Mutating a nanobody against a DUF493 protein

The starting design is a nanobody (VHH) modelled against a DUF493 domain-containing protein from Flavobacteriales.

Target sequence: MEEFEGLKVQLEQTDFPQVYFFKFIVPNKNDNVARVSALYSSDTQVQMKPSSSGKFISMSAKQVMLSADEIISIYKKASAIEGIISL

Starting nanobody: DVQLVESGGGLVQAGGSLGLSCAASGTILRINAMGWYRQAPGKQREMVATSSTIGIVKYADSAKGRFTISRDNAKNTVYLQMNSLKPEDTAVYYCNYLDEDNTDLDYGYWGQGTQVTVSS

This is the structural model for those sequences.
Amino acid sequence: MEEFEGLKVQLEQTDFPQVYFFKFIVPNKNDNVARVSALYSSDTQVQMKPSSSGKFISMSAKQVMLSADEIISIYKKASAIEGIISL
Amino acid sequence: DVQLVESGGGLVQAGGSLGLSCAASGTILRINAMGWYRQAPGKQREMVATSSTIGIVKYADSAKGRFTISRDNAKNTVYLQMNSLKPEDTAVYYCNYLDEDNTDLDYGYWGQGTQVTVSS
């Protein structure tokens, strides 16, 4: 089951470089905040918002991306985080 | 308001299959993600599978290779095909829908849940 084929086709129809908006929701455990933050360059500002119960954290970032493959690589690395939702 | 209508739960023998469906109706603006979660007695609700509007599908490790999520965007319906079921899959399965403006998973729309029981 290929998780990213539809997204890759869509991204390849856009121009690069581009500012890409990443949004993830992670369970608030197992240092998931640090794991998601590590996906980005050190310059990237990451915004975080806990869910109402505190069980989940919404994490948003904007980063200049040079290619569709770079964007997909971030989503592939993020997918290793159990319970992550990639938006 | 959004209403979620679930179907397909029940009792099944180990190794069997079930198909779940969940239709979202009401005032539906823009879907960010739809998904399936489950909660076994005494445990926290856990993700089983999600399908986001940007085309990303994610499975829990326990579901990979056995479960398949799919969606029909025209009907705002999400499906979960569960194969090779095991007793540890016994849980209440919940449908979830996150709209464009609400990424707080605790505040998202949830179905009433459907019981899946897998006998050994």

Residues are numbered sequentially along each chain, without an antibody scheme. The nanobody sits mainly on CDR2 and CDR3. In CDR2, I54 and I56 lie against a largely hydrophobic target patch of F4, L7, Y75 and L87. In CDR3, L105 rests on target F56 and I85, while D104 and D106 hydrogen-bond to the serine loop at target S51 to S53.

All structures and binding effects here are computed, and none has been tested by experiment. Each variant is compared with the baseline, the best design up to that point.

1. What does I56M do in CDR2, where the isoleucine lies against target F4, L7, Y75 and S86? Prediction: the variant ranks lower. It has no reliable placement on the target. Methionine is also hydrophobic, so the patch may prefer isoleucine's compact, branched shape to a flexible chain.

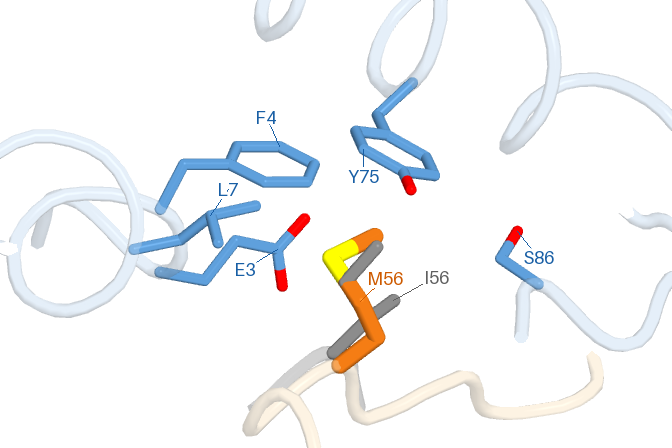
I56M with target F4, L7, Y75 and S86, showing the old side chain in gray, the new one in orange and target residues in blue. Only one of the repeated predictions is pictured each time, with dashes for its possible hydrogen bonds; a bond that most other predictions lack is treated as absent in the text.

2. How does D104F fare, given that this CDR3 aspartate touches target S51 and hydrogen-bonds to target S52? Prediction: affinity stays about the same, and the baseline stands. The phenylalanine finds no lasting partner. Binder L98 gains target I85 and L87 while binder K58 and Y59 lose contacts, so gains and losses may cancel.

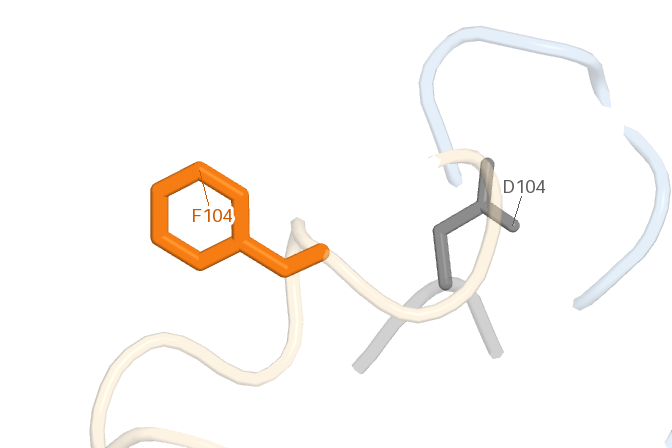
D104F with the old binder laid onto the new pose and no target residue near enough to draw.

3. What follows from I31W/V57I/E100Y? I31 in CDR1 and E100 in CDR3 have no steady contacts, and V57 in CDR2 grazes target E3. Prediction: binding strengthens, and this becomes the baseline. Y100 settles against target F21, K23 and L87 and makes a backbone hydrogen bond to K23, while W31 and I57 have no regular partners. An aromatic ring suits F21 and the lysine's hydrocarbon stem, but the three mutations cannot be credited separately.

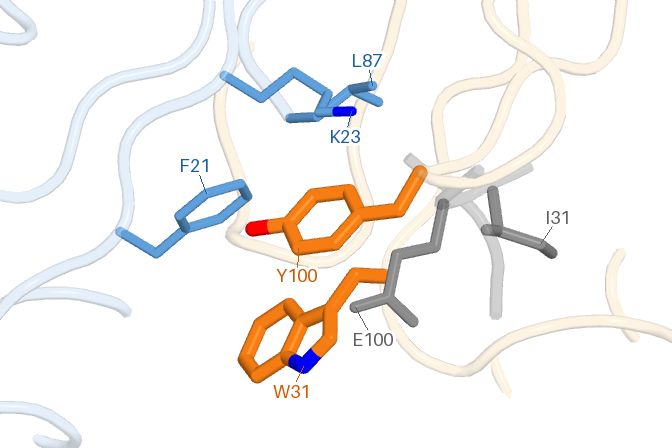
E100Y and I31W with target F21, K23 and L87, the old binder laid onto the new pose.

4. How does A33P in CDR1 compare, when the alanine only brushes target I85 and L87? Prediction: the modelled interaction gets weaker. No dependable pose emerges. Proline adds bulk and removes a backbone NH, either of which could disturb the base of the loop.

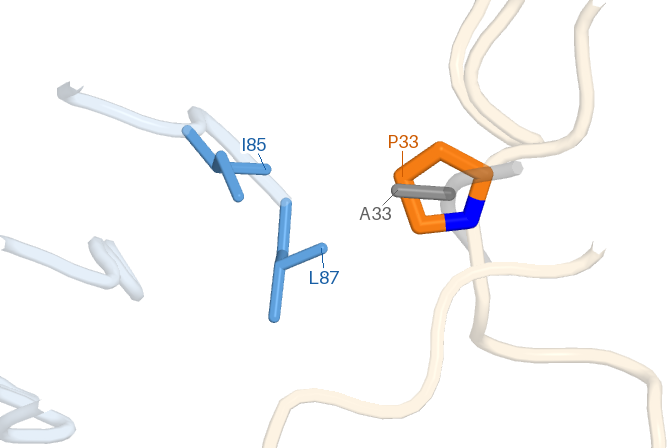
A33P beside target I85 and L87.

5. What happens with Y107L, at a CDR3 tyrosine that rests on target S52? Prediction: the mutation is expected to enhance affinity and joins the baseline. L107 has no consistent contact at this stage. Elsewhere, binder W31 reaches target K23, K58 hydrogen-bonds to the target I84 backbone, and Y100 trades its bond to target K23 for one to S60. The benefit seems indirect, perhaps because a smaller side chain lets CDR3 resettle.

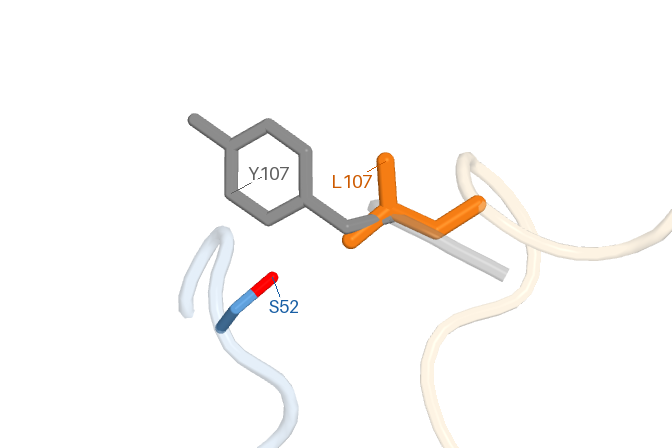
Y107L beside target S52.

6. What is the effect of S52Q, at a CDR2 serine that now only skims target S86? Prediction: binding weakens. The glutamine lies against target I85 and hydrogen-bonds to the S86 backbone, but the pose shifts, separating binder W31 from target K23 and binder I54 from target L87. The longer side chain may gain its contacts at its neighbours' expense.

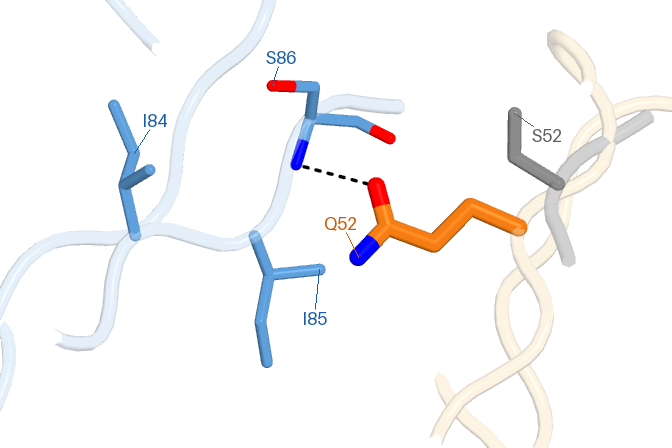
S52Q with target I84, I85 and S86.

7. Where does I56Y/D99K/D106Y rank? I56 sits on target F4, L7 and Y75. In CDR3, D99 grazes target L87, and D106 has a hydrogen bond to target S53 and a salt bridge to K55. Prediction: it ranks far lower. The nanobody cannot be placed with confidence. Crowding at position 56, the reversed charge at 99 and removal of the salt bridge could each contribute.

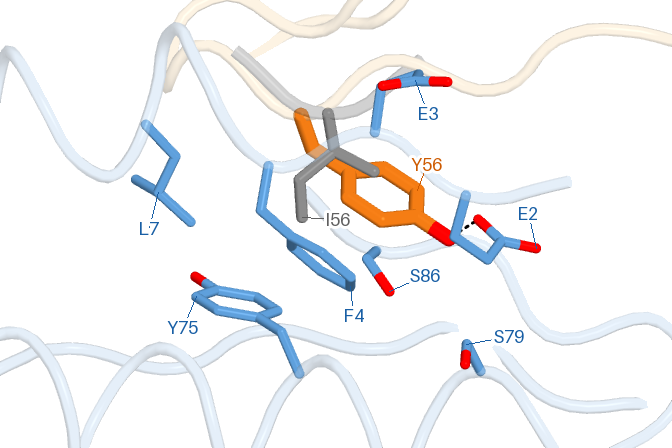
I56Y with nearby target residues, including F4, L7 and Y75.

8. What does I56P do to the isoleucine's hold on target F4, L7 and Y75? Prediction: it is expected to reduce affinity. The nanobody shifts, and the proline touches target F4 and S79 but misses L7 and Y75. Its short ring probably cannot span the patch and may also constrain the CDR2 backbone.

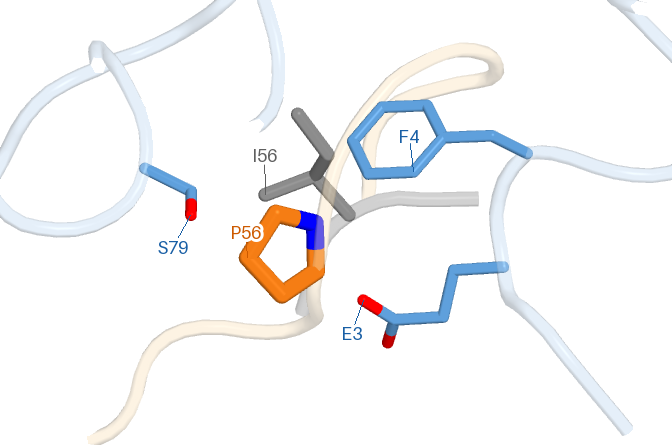
I56P with target E3, F4 and S79, the old binder laid onto the new pose.

9. How does N32Y/G55M/Y100V fare? N32 in CDR1 brushes target L87, and G55 in CDR2 lies close to target E3, G6 and L7. Y100 contacts target K23, S60 and L87, with a hydrogen bond to S60. Prediction: the modelled interaction gets weaker. Y32 still only grazes L87, M55 meets G6, and V100 has just a backbone bond to K23. Losing the tyrosine's ring and hydroxyl is a plausible cause, though the other mutations may share the cost.

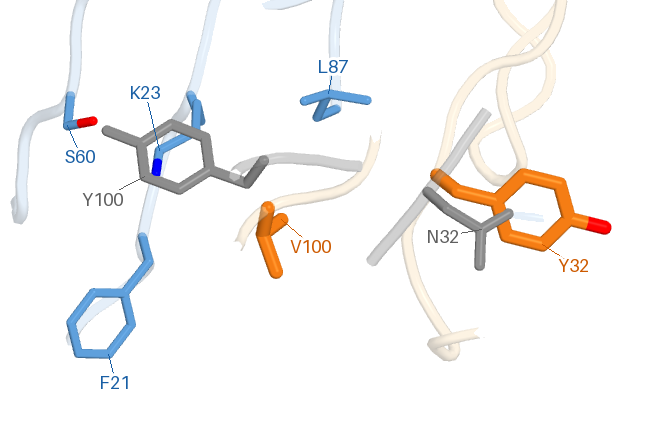
Y100V and N32Y with target F21, K23, S60 and L87.

10. What does G55W do, where the glycine lightly touches target E3, G6 and L7? Prediction: affinity falls sharply. The tryptophan makes no more than glancing contact with the same residues, and binder W31, K58 and Y100 each lose an interaction. The loop may need glycine's small size or backbone freedom beside the target helix.

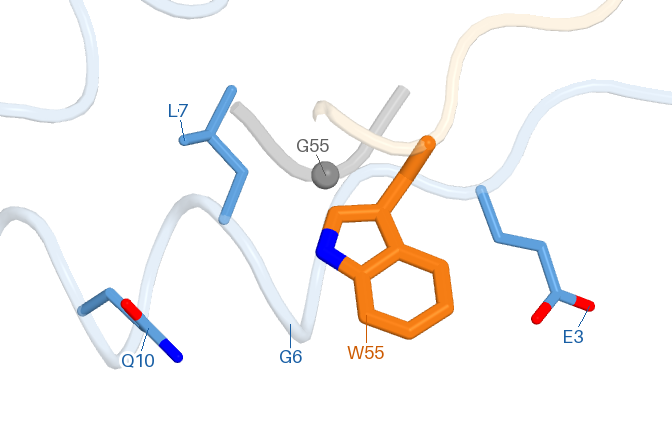
G55W with target E3, G6, L7 and Q10.

11. What comes of D106G, at the aspartate bonded to target S53 and K55? Prediction: the variant ranks lower. Glycine makes neither interaction, and new contacts elsewhere, including a salt bridge from binder D101 to target K49, do not compensate. The acid probably helps hold this polar edge, and glycine may also loosen CDR3.

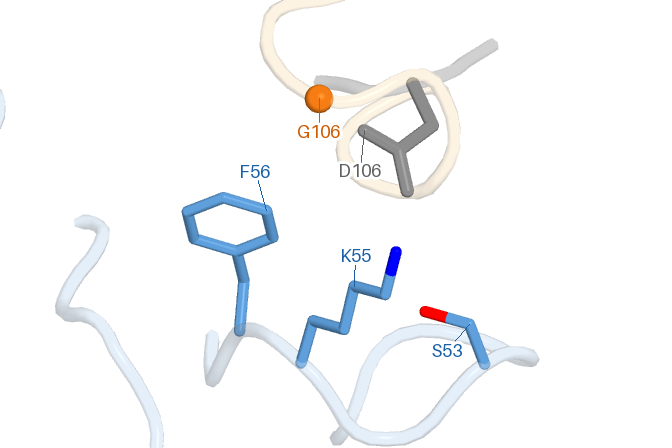
D106G with target S53, K55 and F56.

12. What happens with N32L/T53Y/L98I? N32 grazes target L87, T53 in CDR2 grazes target Q10, and L98 in CDR3 rests on target I25 and I85. Prediction: binding weakens. L32 now lies against L87, Y53 finds no steady partner, and I98 keeps both contacts. The pose moves, parting binder Y100 from target S60 and W31 from target K23. That may outweigh the added hydrophobic contact, but no single mutation can be blamed.

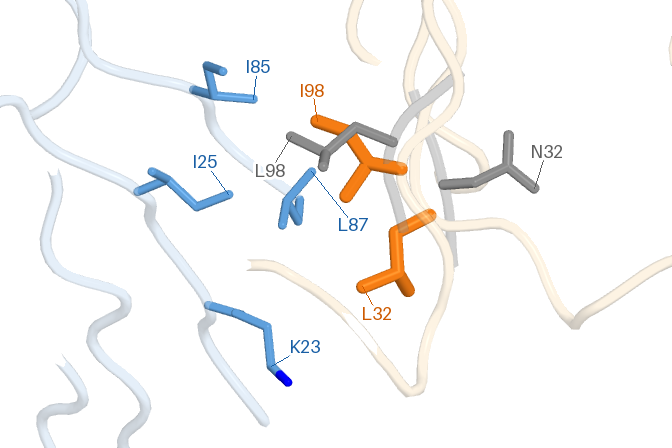
L98I and N32L with target K23, I25, I85 and L87.

13. How does A33V compare, with the alanine just touching target L87? Prediction: it is expected to reduce affinity. Valine reaches target I85 and L87, but binder I54 loses target Y75 and L87, and W31 loses target K23. The extra bulk may prop the neighbouring loops away from the surface.

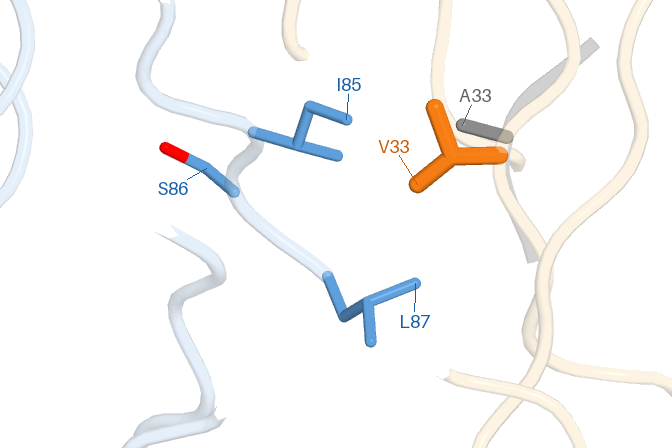
A33V with target I85, S86 and L87.

14. What is the effect of I54V, at the CDR2 isoleucine lying on target Y75 and L87? Prediction: the ranking is essentially unchanged, so the baseline keeps I54. Valine retains L87 but loses Y75, while binder W31 and S52 also come to touch target L87. Those neighbours may make up for the missing carbon.

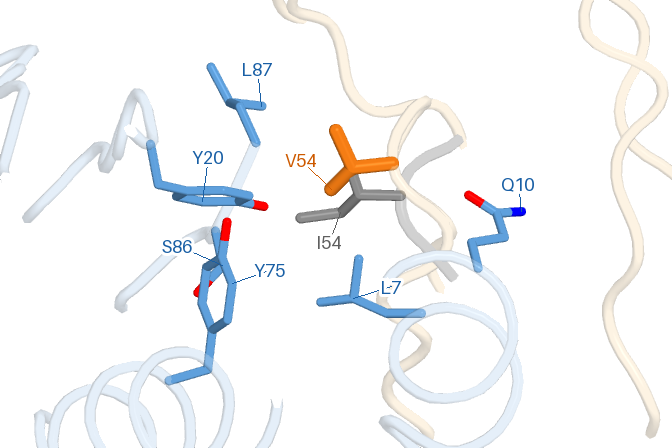
I54V with nearby target residues, including Y75 and L87.

15. What does L98T do, where the leucine sits on target I25 and I85? Prediction: the modelled interaction gets stronger, giving a new baseline. Threonine keeps only I85, and binder Y100 gains a backbone hydrogen bond to target S58. A side chain smaller than leucine or isoleucine may let CDR3 lie better along the target strand.

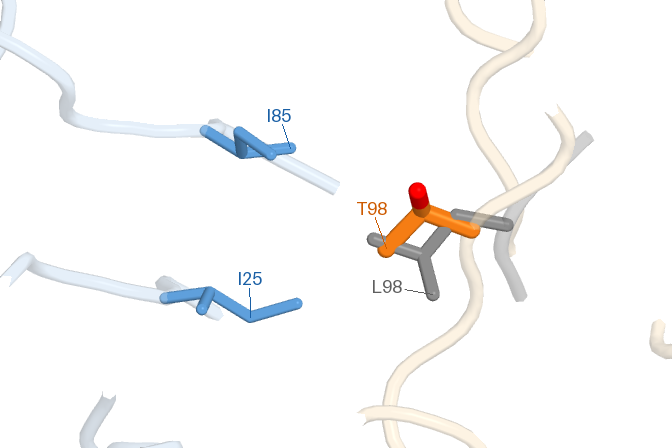
L98T with target I25 and I85.

16. How does A33V fare alongside T98, with the alanine brushing target I85 and L87? Prediction: it ranks lower. Valine touches both only lightly. The backbone bonds from binder G55 to target L7 and from Y100 to target S58 disappear, again suggesting that bulk here disturbs contacts elsewhere.

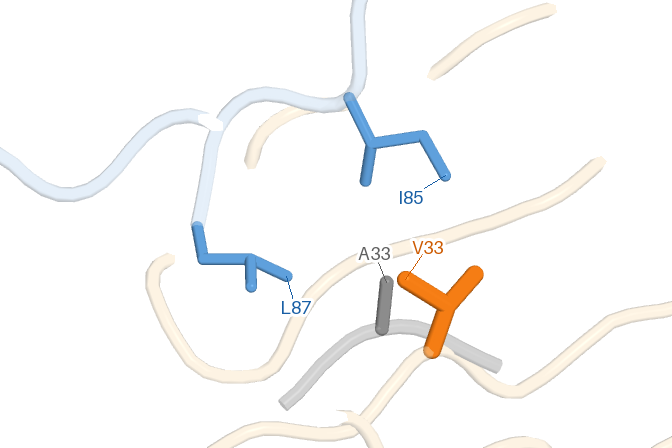
A33V beside target I85 and L87.

17. What follows from I56M/I57L/D101P? I56 contacts target F4, L7 and Y75, I57 shares a backbone hydrogen bond with target E3, and D101 in CDR3 grazes target K49. Prediction: binding weakens. M56 covers the same patch plus S86, L57 loses the bond to E3, and P101 skims K49 and S58. Binder G55 and Y100 also lose their backbone bonds. Poorer backbone alignment may explain the result, though the mutations' shares are unknown.

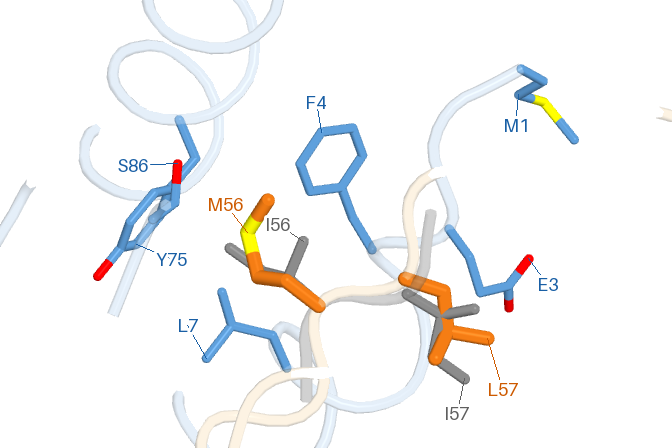
I56M and I57L with nearby target residues, including E3, F4, L7 and Y75.

The best design is variant 15, carrying I31W/V57I/L98T/E100Y/Y107L. It ranks far higher than the start in predicted binding, and its modelled interface is moderately confident.

Final nanobody: DVQLVESGGGLVQAGGSLGLSCAASGTILRWNAMGWYRQAPGKQREMVATSSTIGIIKYADSAKGRFTISRDNAKNTVYLQMNSLKPEDTAVYYCNYTDYDNTDLDLGYWGQGTQVTVSS

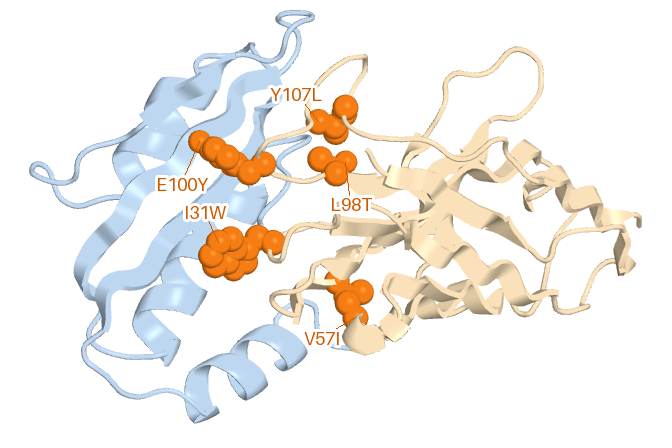
The final complex, with the target in pale blue, the binder in pale orange and the side chains that differ from the start as orange spheres.

Against the target patch of F4, L7, Y75 and L87, the predictions favor branched hydrophobic side chains in CDR2: isoleucine at binder position 56, and isoleucine or valine at 54. In the final model, binder G55 and I57 add backbone bonds to target L7 and E3, and K58 bonds to the target I84 backbone.

On the target's strands, the favored design has two aromatics, W31 against F21 and K23, and Y100 across K23 and S58 to S60, although neither is tested alone. Binder T103 meets target I25, the small T98 meets I85, and L107 ends up on F56 and I85. An aspartate is preferred to glycine at binder position 106, near target K55, whereas position 104 tolerates phenylalanine.

The predictions argue against enlarging binder A33, S52 or G55, and against the tested replacements for I56. A new local contact is a poor trade when it comes with the loss of packing and backbone bonds elsewhere.